# Side-chain requirements for binding an enoyl-CoA hydratase/isomerase family protein

The target, a bacterial enoyl-CoA hydratase/isomerase family protein: MSEQQSFKTIEASLVEGGKVLRIVLAQPKANVLTSEMLGELHDALLAHRDDQHLRMVLLRGAGANFSFGASVPEHQRDQVRKMLGRFHDVVRDIATFPVPVAAAVEGRCLGGAFELVLAAHFVFAKIDAIFACPEIKLGVFPPVLAALGPKRMPAAVAERLLITGEEIDASMAATFGFVTGIVPKEGDAERATLDWYEKHLAPLSAFSLRQATAAAREGAGMAQALDATLRSIEQRYLERLVPSHDGNEGIEAFLGKRAPAWRDA

The starting minibinder: MSDFSFLDAEDLENIDDDELYTYLYYMFHYFVERYNPDGFSGNYWEGLDEIDPDELSPEDRENLEILLEARDRLLDR

Predicted starting complex, target first:
Amino acid sequence: MSEQQSFKTIEASLVEGGKVLRIVLAQPKANVLTSEMLGELHDALLAHRDDQHLRMVLLRGAGANFSFGASVPEHQRDQVRKMLGRFHDVVRDIATFPVPVAAAVEGRCLGGAFELVLAAHFVFAKIDAIFACPEIKLGVFPPVLAALGPKRMPAAVAERLLITGEEIDASMAATFGFVTGIVPKEGDAERATLDWYEKHLAPLSAFSLRQATAAAREGAGMAQALDATLRSIEQRYLERLVPSHDGNEGIEAFLGKRAPAWRDA
Amino acid sequence: MSDFSFLDAEDLENIDDDELYTYLYYMFHYFVERYNPDGFSGNYWEGLDEIDPDELSPEDRENLEILLEARDRLLDR
Repeated sequence: MSEQQSFKTIEASLVEGGKVLRIVLAQPKANVLTSEMLGELHDALLAHRDDQHLRMVLLRGAGANFSFGASVPEHQRDQVRKMLGRFHDVVRDIATFPVPVAAAVEGRCLGGAFELVLAAHFVFAKIDAIFACPEIKLGVFPPVLAALGPKRMPAAVAERLLITGEEIDASMAATFGFVTGIVPKEGDAERATLDWYEKHLAPLSAFSLRQATAAAREGAGMAQALDATLRSIEQRYLERLVPSHDGNEGIEAFLGKRAPAWRDA
Repeated sequence: MSDFSFLDAEDLENIDDDELYTYLYYMFHYFVERYNPDGFSGNYWEGLDEIDPDELSPEDRENLEILLEARDRLLDR
């Protein structure tokens, strides 16, 4: 049994005889993806990236929800460049991880949290779990949903979710194959994920899994999505949106407890 | 109909402002878009007041009351 790493905002430990890295988002009570949590996620994933016996990473939220996404205050003009950089580094860590990353989702999986889960390989969600990126209502948008969404769901669906900020539930997400398994309301998403792992991954060669996982992501065009498409969309965010009035007005109005005054510029 | 998990009053008392503003944004958005989409002016802080509590389930009404209390505490600061 490997020792648990010491973190402030997540719990990370080896389980299943050292073959599964279990990561719990544990920033009470909304599991907001702060810069500190993103740094700790990066460190936990990096520390285990070369573990030759690992077969899966399991990612979940503590408590009733997965996560309410990235910090709204960190979207302010003077913070957002650093926050996006840290956030997209973790997306790259997950998307390129050498063995499968599985997310066990209960409750809300919102904003940047939904974007993180788009980068995962498998998703087990309670039937009443909700996924959404309503960033457009604040005058901003989720770059990872734009870059990775079309790989995880039909492009038209990804466009609708990005442009309108609509929710989808686990049942709808399962019709696209984004959700791998639906968990009954009274069930436990982590247990369902581990049961699936025990049946489908535990008996396999960790070496062959690493090769197959890499091949699957090559076949999906993940390098192009991360190195060209996401980078281009990130540049659009930072060079067109952030300097604009409206790209800051929604955030500023919300934090200022007032209605936004759009200028369409 | 989807259930979703709310933070209770004790949770909201023990949450720092970064998490609180983020949680409130998503929960204000949830209630306003679901129950007042046509009358909404883009001010989520006031949009909750336009929701008719008689149109809500007992559970949604209770959760909205908790959310309004958290909102009002921030408005008083």

All complexes described here are computer models, and every binding outcome is a prediction drawn from them.

## The flanks of helix 2

In step 1, F4Y/Y30W is predicted to be about neutral for binding. In the binder's N-terminal loop, F4 rests on target R108, whereas Y4 lies against target A64, K126 and D128 and hydrogen-bonds to the aspartate. On binder helix 2, W30 only grazes the R108 that Y30 packs against. Gains and losses seem to cancel, and the starting design remains the reference, the best design so far.

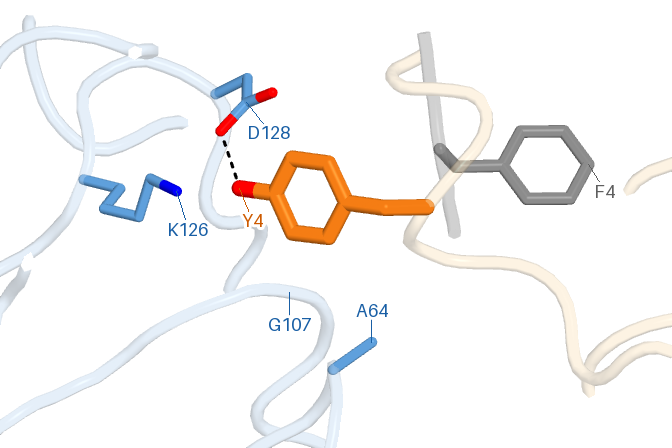
F4Y near target A64, G107, K126 and D128, with the old binder laid onto the new pose (old side chain gray, new orange, target blue). Dashes in these pictures mark polar contacts in a single prediction; a bond that most other predictions lack is treated as absent in the text.

Step 2, N43H/L74F, brings a large loss in predicted affinity. Binder N43 sits in a loop against target R258 and A259, while L74, on helix 4, just reaches target K257. The variant cannot be placed with confidence, so crowding by either new ring is only conjecture. Both are discarded.

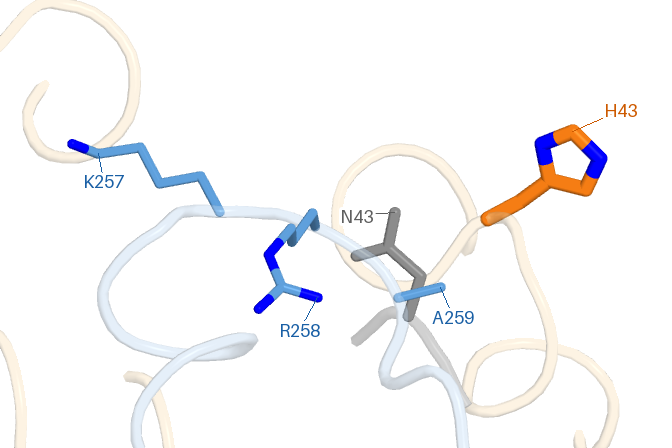
N43H near target K257, R258 and A259, with the variant laid onto the earlier design's pose.

For L7E/Y21T, in step 3, the computed verdict is unfavorable. Binder loop residue L7 packs against target K29, which glutamate scarcely reaches despite its complementary charge. On helix 2, T21 keeps the tyrosine's contacts with target P73 and F254 but gives up L255 and a hydrogen bond to K257. Binder S5 and D11 also lose contacts, suggesting a loosened N-terminal segment. The reference stands.

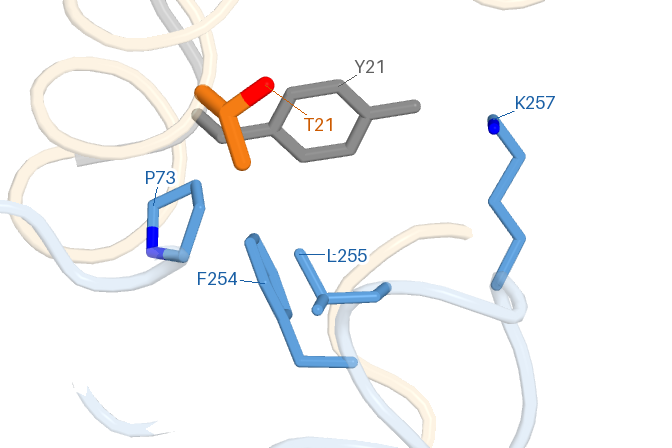
Y21T beside target P73, F254, L255 and K257.

## Helix 2 and the neighboring loops

With D18F/Y26F in place in step 4, the target is modeled as far less well engaged than by the reference. On binder helix 2, D18 hydrogen-bonds to target S71, though close to the like-charged E74, and Y26 lies against target F68, L110 and P134. Both substitutions remove polar groups, but no reliable pose emerges to show which matters. Neither is kept.

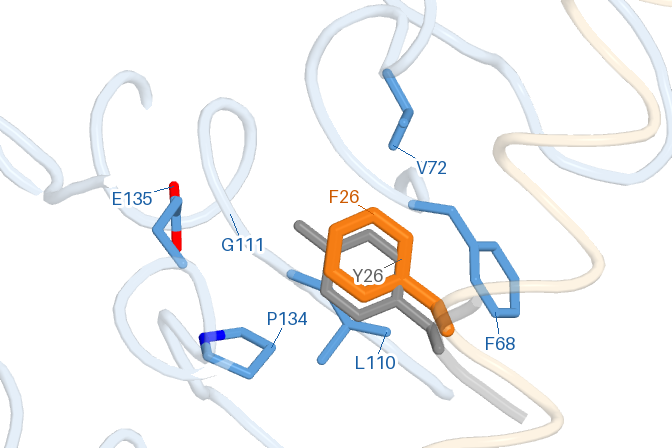
Y26F among target F68, V72, L110, G111, P134 and E135.

Adding I15K/G42I in step 5 should make binding much weaker. These binder loop positions are peripheral: I15 brushes target P28 and K29, and G42 brushes A259 and P260. The variant has no dependable pose and is dropped. Such light contacts do not explain the result, although lysine might repel target K29 and isoleucine might strain a loop that needs glycine's flexibility.

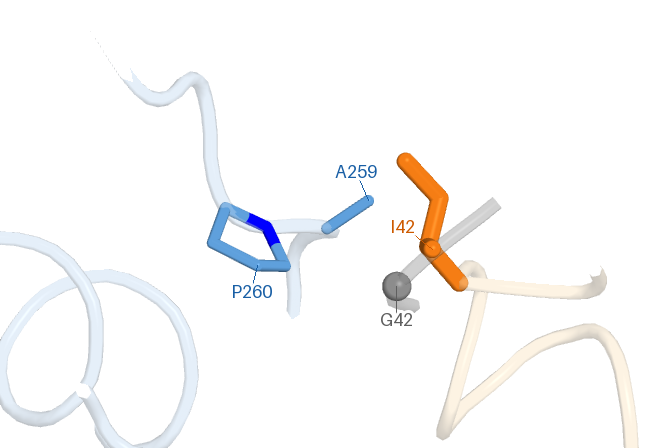
G42I beside target A259 and P260.

In step 6, S5K/Y23Q is predicted to destabilize binding. Binder S5 packs against target A64 and makes a backbone hydrogen bond to N65, both of which K5 loses. On helix 2, Q23 retains target A30 but forfeits the tyrosine's aromatic contact with F68. The N-terminal segment rearranges, with binder F6 reaching target F68 and binder D8 pairing with target K29, apparently without compensating. The reference is unchanged.

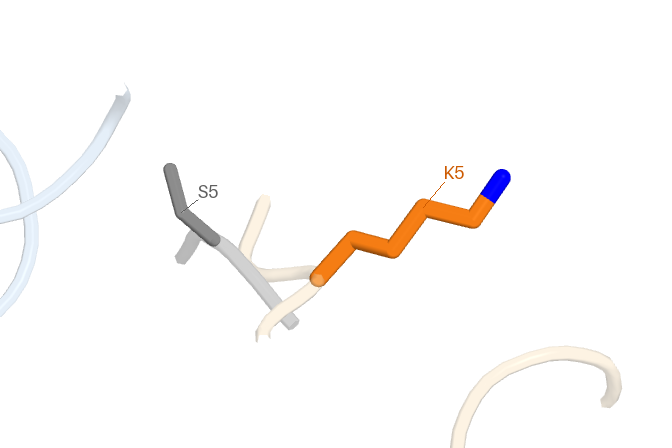
S5K, with the old binder laid onto the new pose and no target residue near enough to draw.

Step 7, S5N/Y26H, yields a gain in predicted affinity. Binder N5 preserves the serine's contacts. H26 still packs against target F68, L110 and P134, and adds a hydrogen bond to the F68 backbone. A compact ring that can also satisfy a backbone polar group plausibly suits this site, although the substitutions are not tested separately. Both enter the reference.

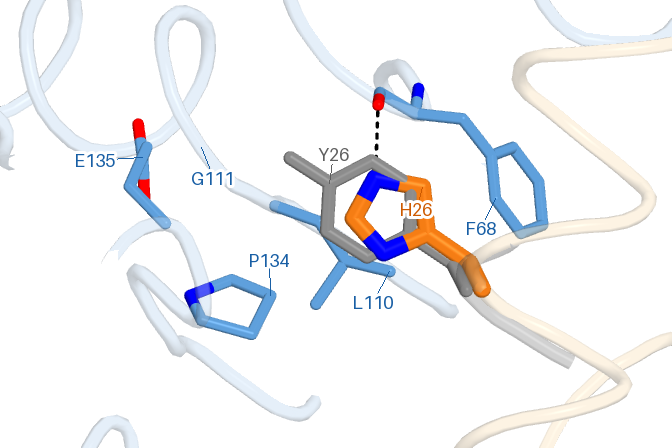
Y26H among target F68, L110, G111, P134 and E135.

## The faces of helix 2

For E19N/Y25R, in step 8, the computed verdict is strongly unfavorable. The shorter binder N19 loses the glutamate's contact with target Q27 and its hydrogen bond to the V32 backbone. Binder R25 keeps the tyrosine's hydrogen bond to the target P134 backbone but loses V72, and places a charge against nonpolar L138 and F254, which is probably costly. The pair is set aside.

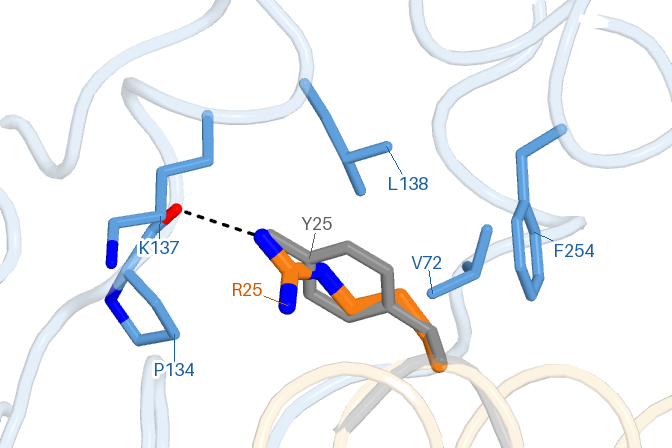
Y25R among target V72, P134, K137, L138 and F254.

With H29D/L74K in step 9, the target is expected to be engaged better than by the reference. Binder H29 merely rests against target K137, whereas D29 adds a salt bridge to a lysine already paired with binder E33. Binder K74, like the leucine, hardly meets target K257. Charge pairing is the likelier explanation, and both substitutions are carried forward, even though binder E19 loses its hydrogen bond.

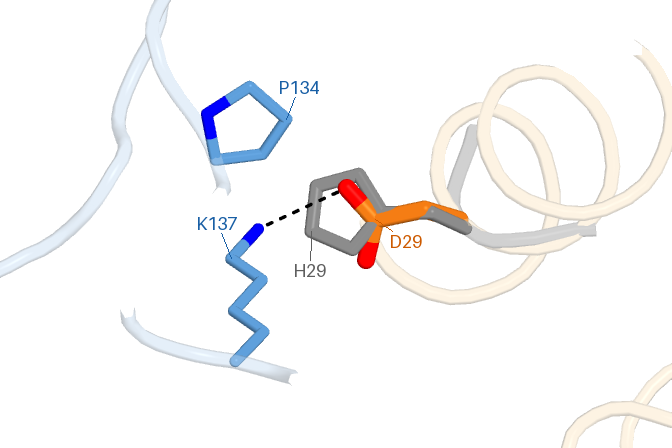
H29D beside target P134 and K137.

Adding E19W/Y21L in step 10 should weaken binding greatly. In the reference, binder E19 fits against target Q27 and V32, and Y21 spans target P73, F254, L255 and K257. Tryptophan adds considerable bulk and leucine shortens the reach, but without a credible pose this step cannot separate their effects. The reference is retained.

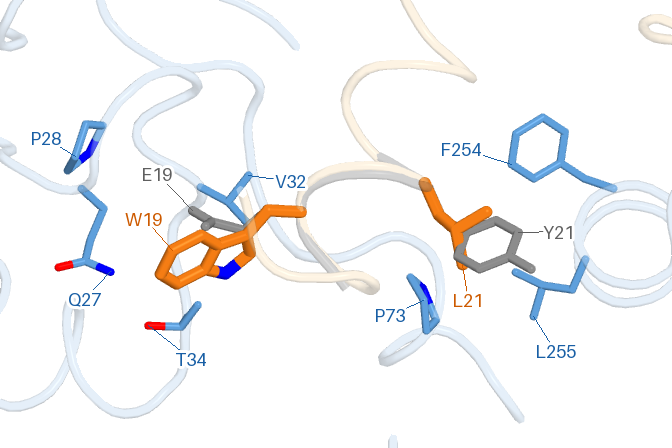
E19W and Y21L with target Q27, P28, V32, T34, P73, F254 and L255.

In step 11, H26D/Y44D is predicted to be strongly destabilizing. Binder H26 occupies the site formed by target F68, L110 and P134, and loop residue Y44 leans on target F254. No trustworthy pose results, perhaps because each substitution trades a ring for a carboxylate against a nonpolar surface. Neither is adopted.

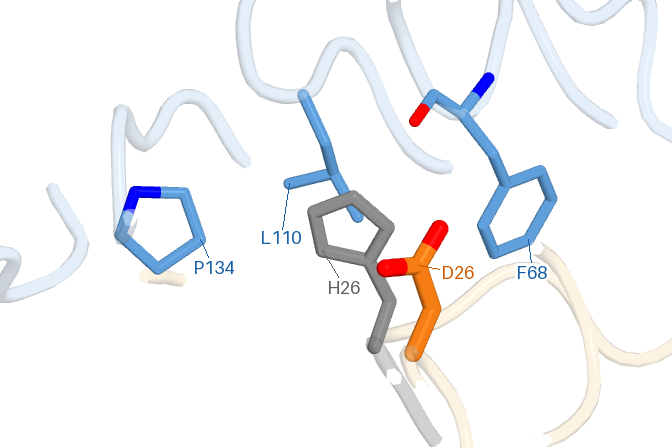
H26D near target F68, L110 and P134, with the variant laid onto the earlier design's pose.

Step 12, Y21L/Y25F, produces a gain in predicted affinity and becomes the reference. Binder L21 retains only target P73. Binder F25 gives up the hydrogen bond to target P134 but still packs against V72, P134, L138 and F254, and binder E19 regains its bond to target V32. The contacts alone do not explain the gain, but together with step 8 they suggest that position 25 needs nonpolar packing more than a hydrogen bond. Since leucine is accommodated here, E19W becomes the likelier culprit in step 10.

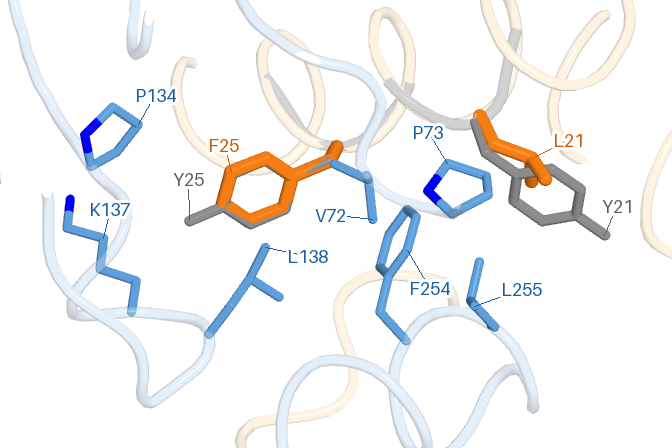
Y25F and Y21L with target V72, P73, P134, K137, L138, F254 and L255.

## The rim of the interface

For N5T/R34Y, in step 13, the computed verdict is roughly neutral. Binder T5 keeps target A64 and the backbone hydrogen bond to N65, though not G107, and binder E19's hydrogen bond lapses. Binder position 34, on helix 2, makes no lasting target contact as either residue. Small polar side chains thus seem acceptable at position 5, and the reference stays.

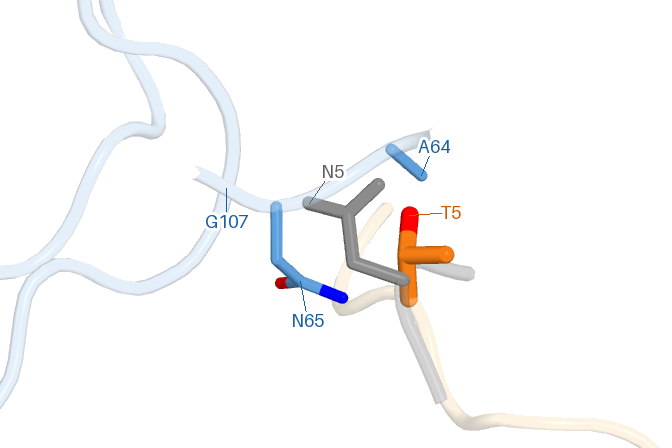
N5T beside target A64, N65 and G107.

With E33D/G42M in step 14, the target is predicted to be less well engaged than by the reference. Binder D33 maintains the salt bridge to target K137, and binder M42 gains packing against target P260, so the contacts leave the loss unexplained. Aspartate's poorer helix propensity may contribute, as may replacing the loop glycine, which step 5 also does. The pair is not kept.

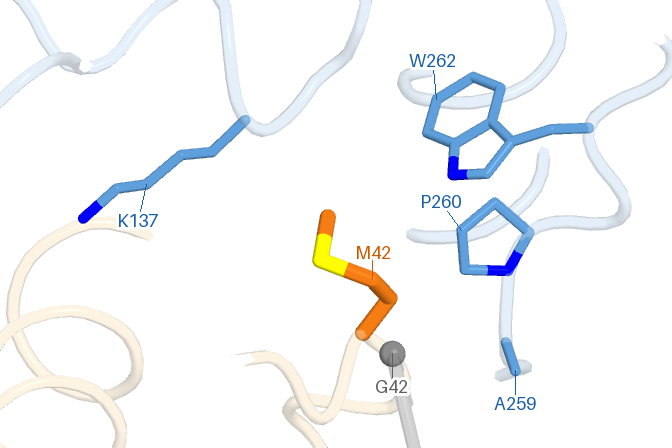
G42M near target K137, A259, P260 and W262.

## What the target favors

The best design is that of step 12, which carries S5N/Y21L/Y25F/Y26H/H29D/L74K and is predicted to bind far better than the start, with a confidently modeled interface.

Its sequence: MSDFNFLDAEDLENIDDDELLTYLFHMFDYFVERYNPDGFSGNYWEGLDEIDPDELSPEDRENLEILLEARDRKLDR

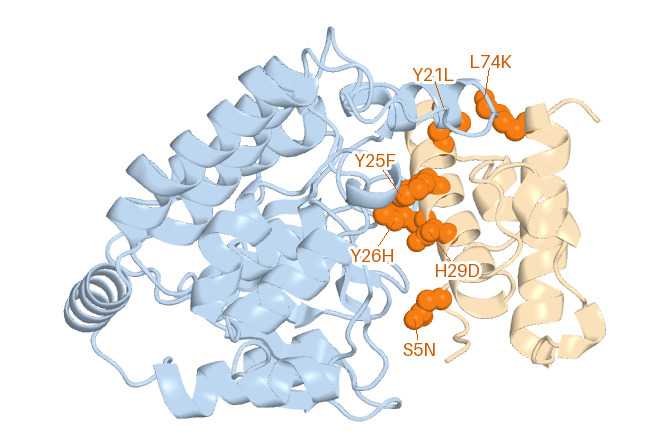
The final complex, with the target pale blue, the binder pale orange and side chains that differ from the start as orange spheres.

Binder helix 2 carries most of the interface. The predictions favor a nonpolar ring at position 25 against target V72, P134, L138 and F254, and histidine at 26, where it both packs and hydrogen-bonds to the target F68 backbone. They also favor acidic residues at 29 and 33 facing target K137, glutamate at 19 beside target V32, and an aromatic at 23 on target F68, while leucine suffices at 21 against target P73. Elsewhere, the best model has a small polar residue at binder position 5 by target A64 and N65, binder L7 and D11 on target K29, and binder F28, Y44 and W45 around target F254.

Because substitutions come in pairs, the cautions are inferences. The predictions discourage charged side chains at binder positions 25, 26 and 44, lysine at 5, glutamate at 7, a shorter or much bulkier residue at 19, and replacing G42.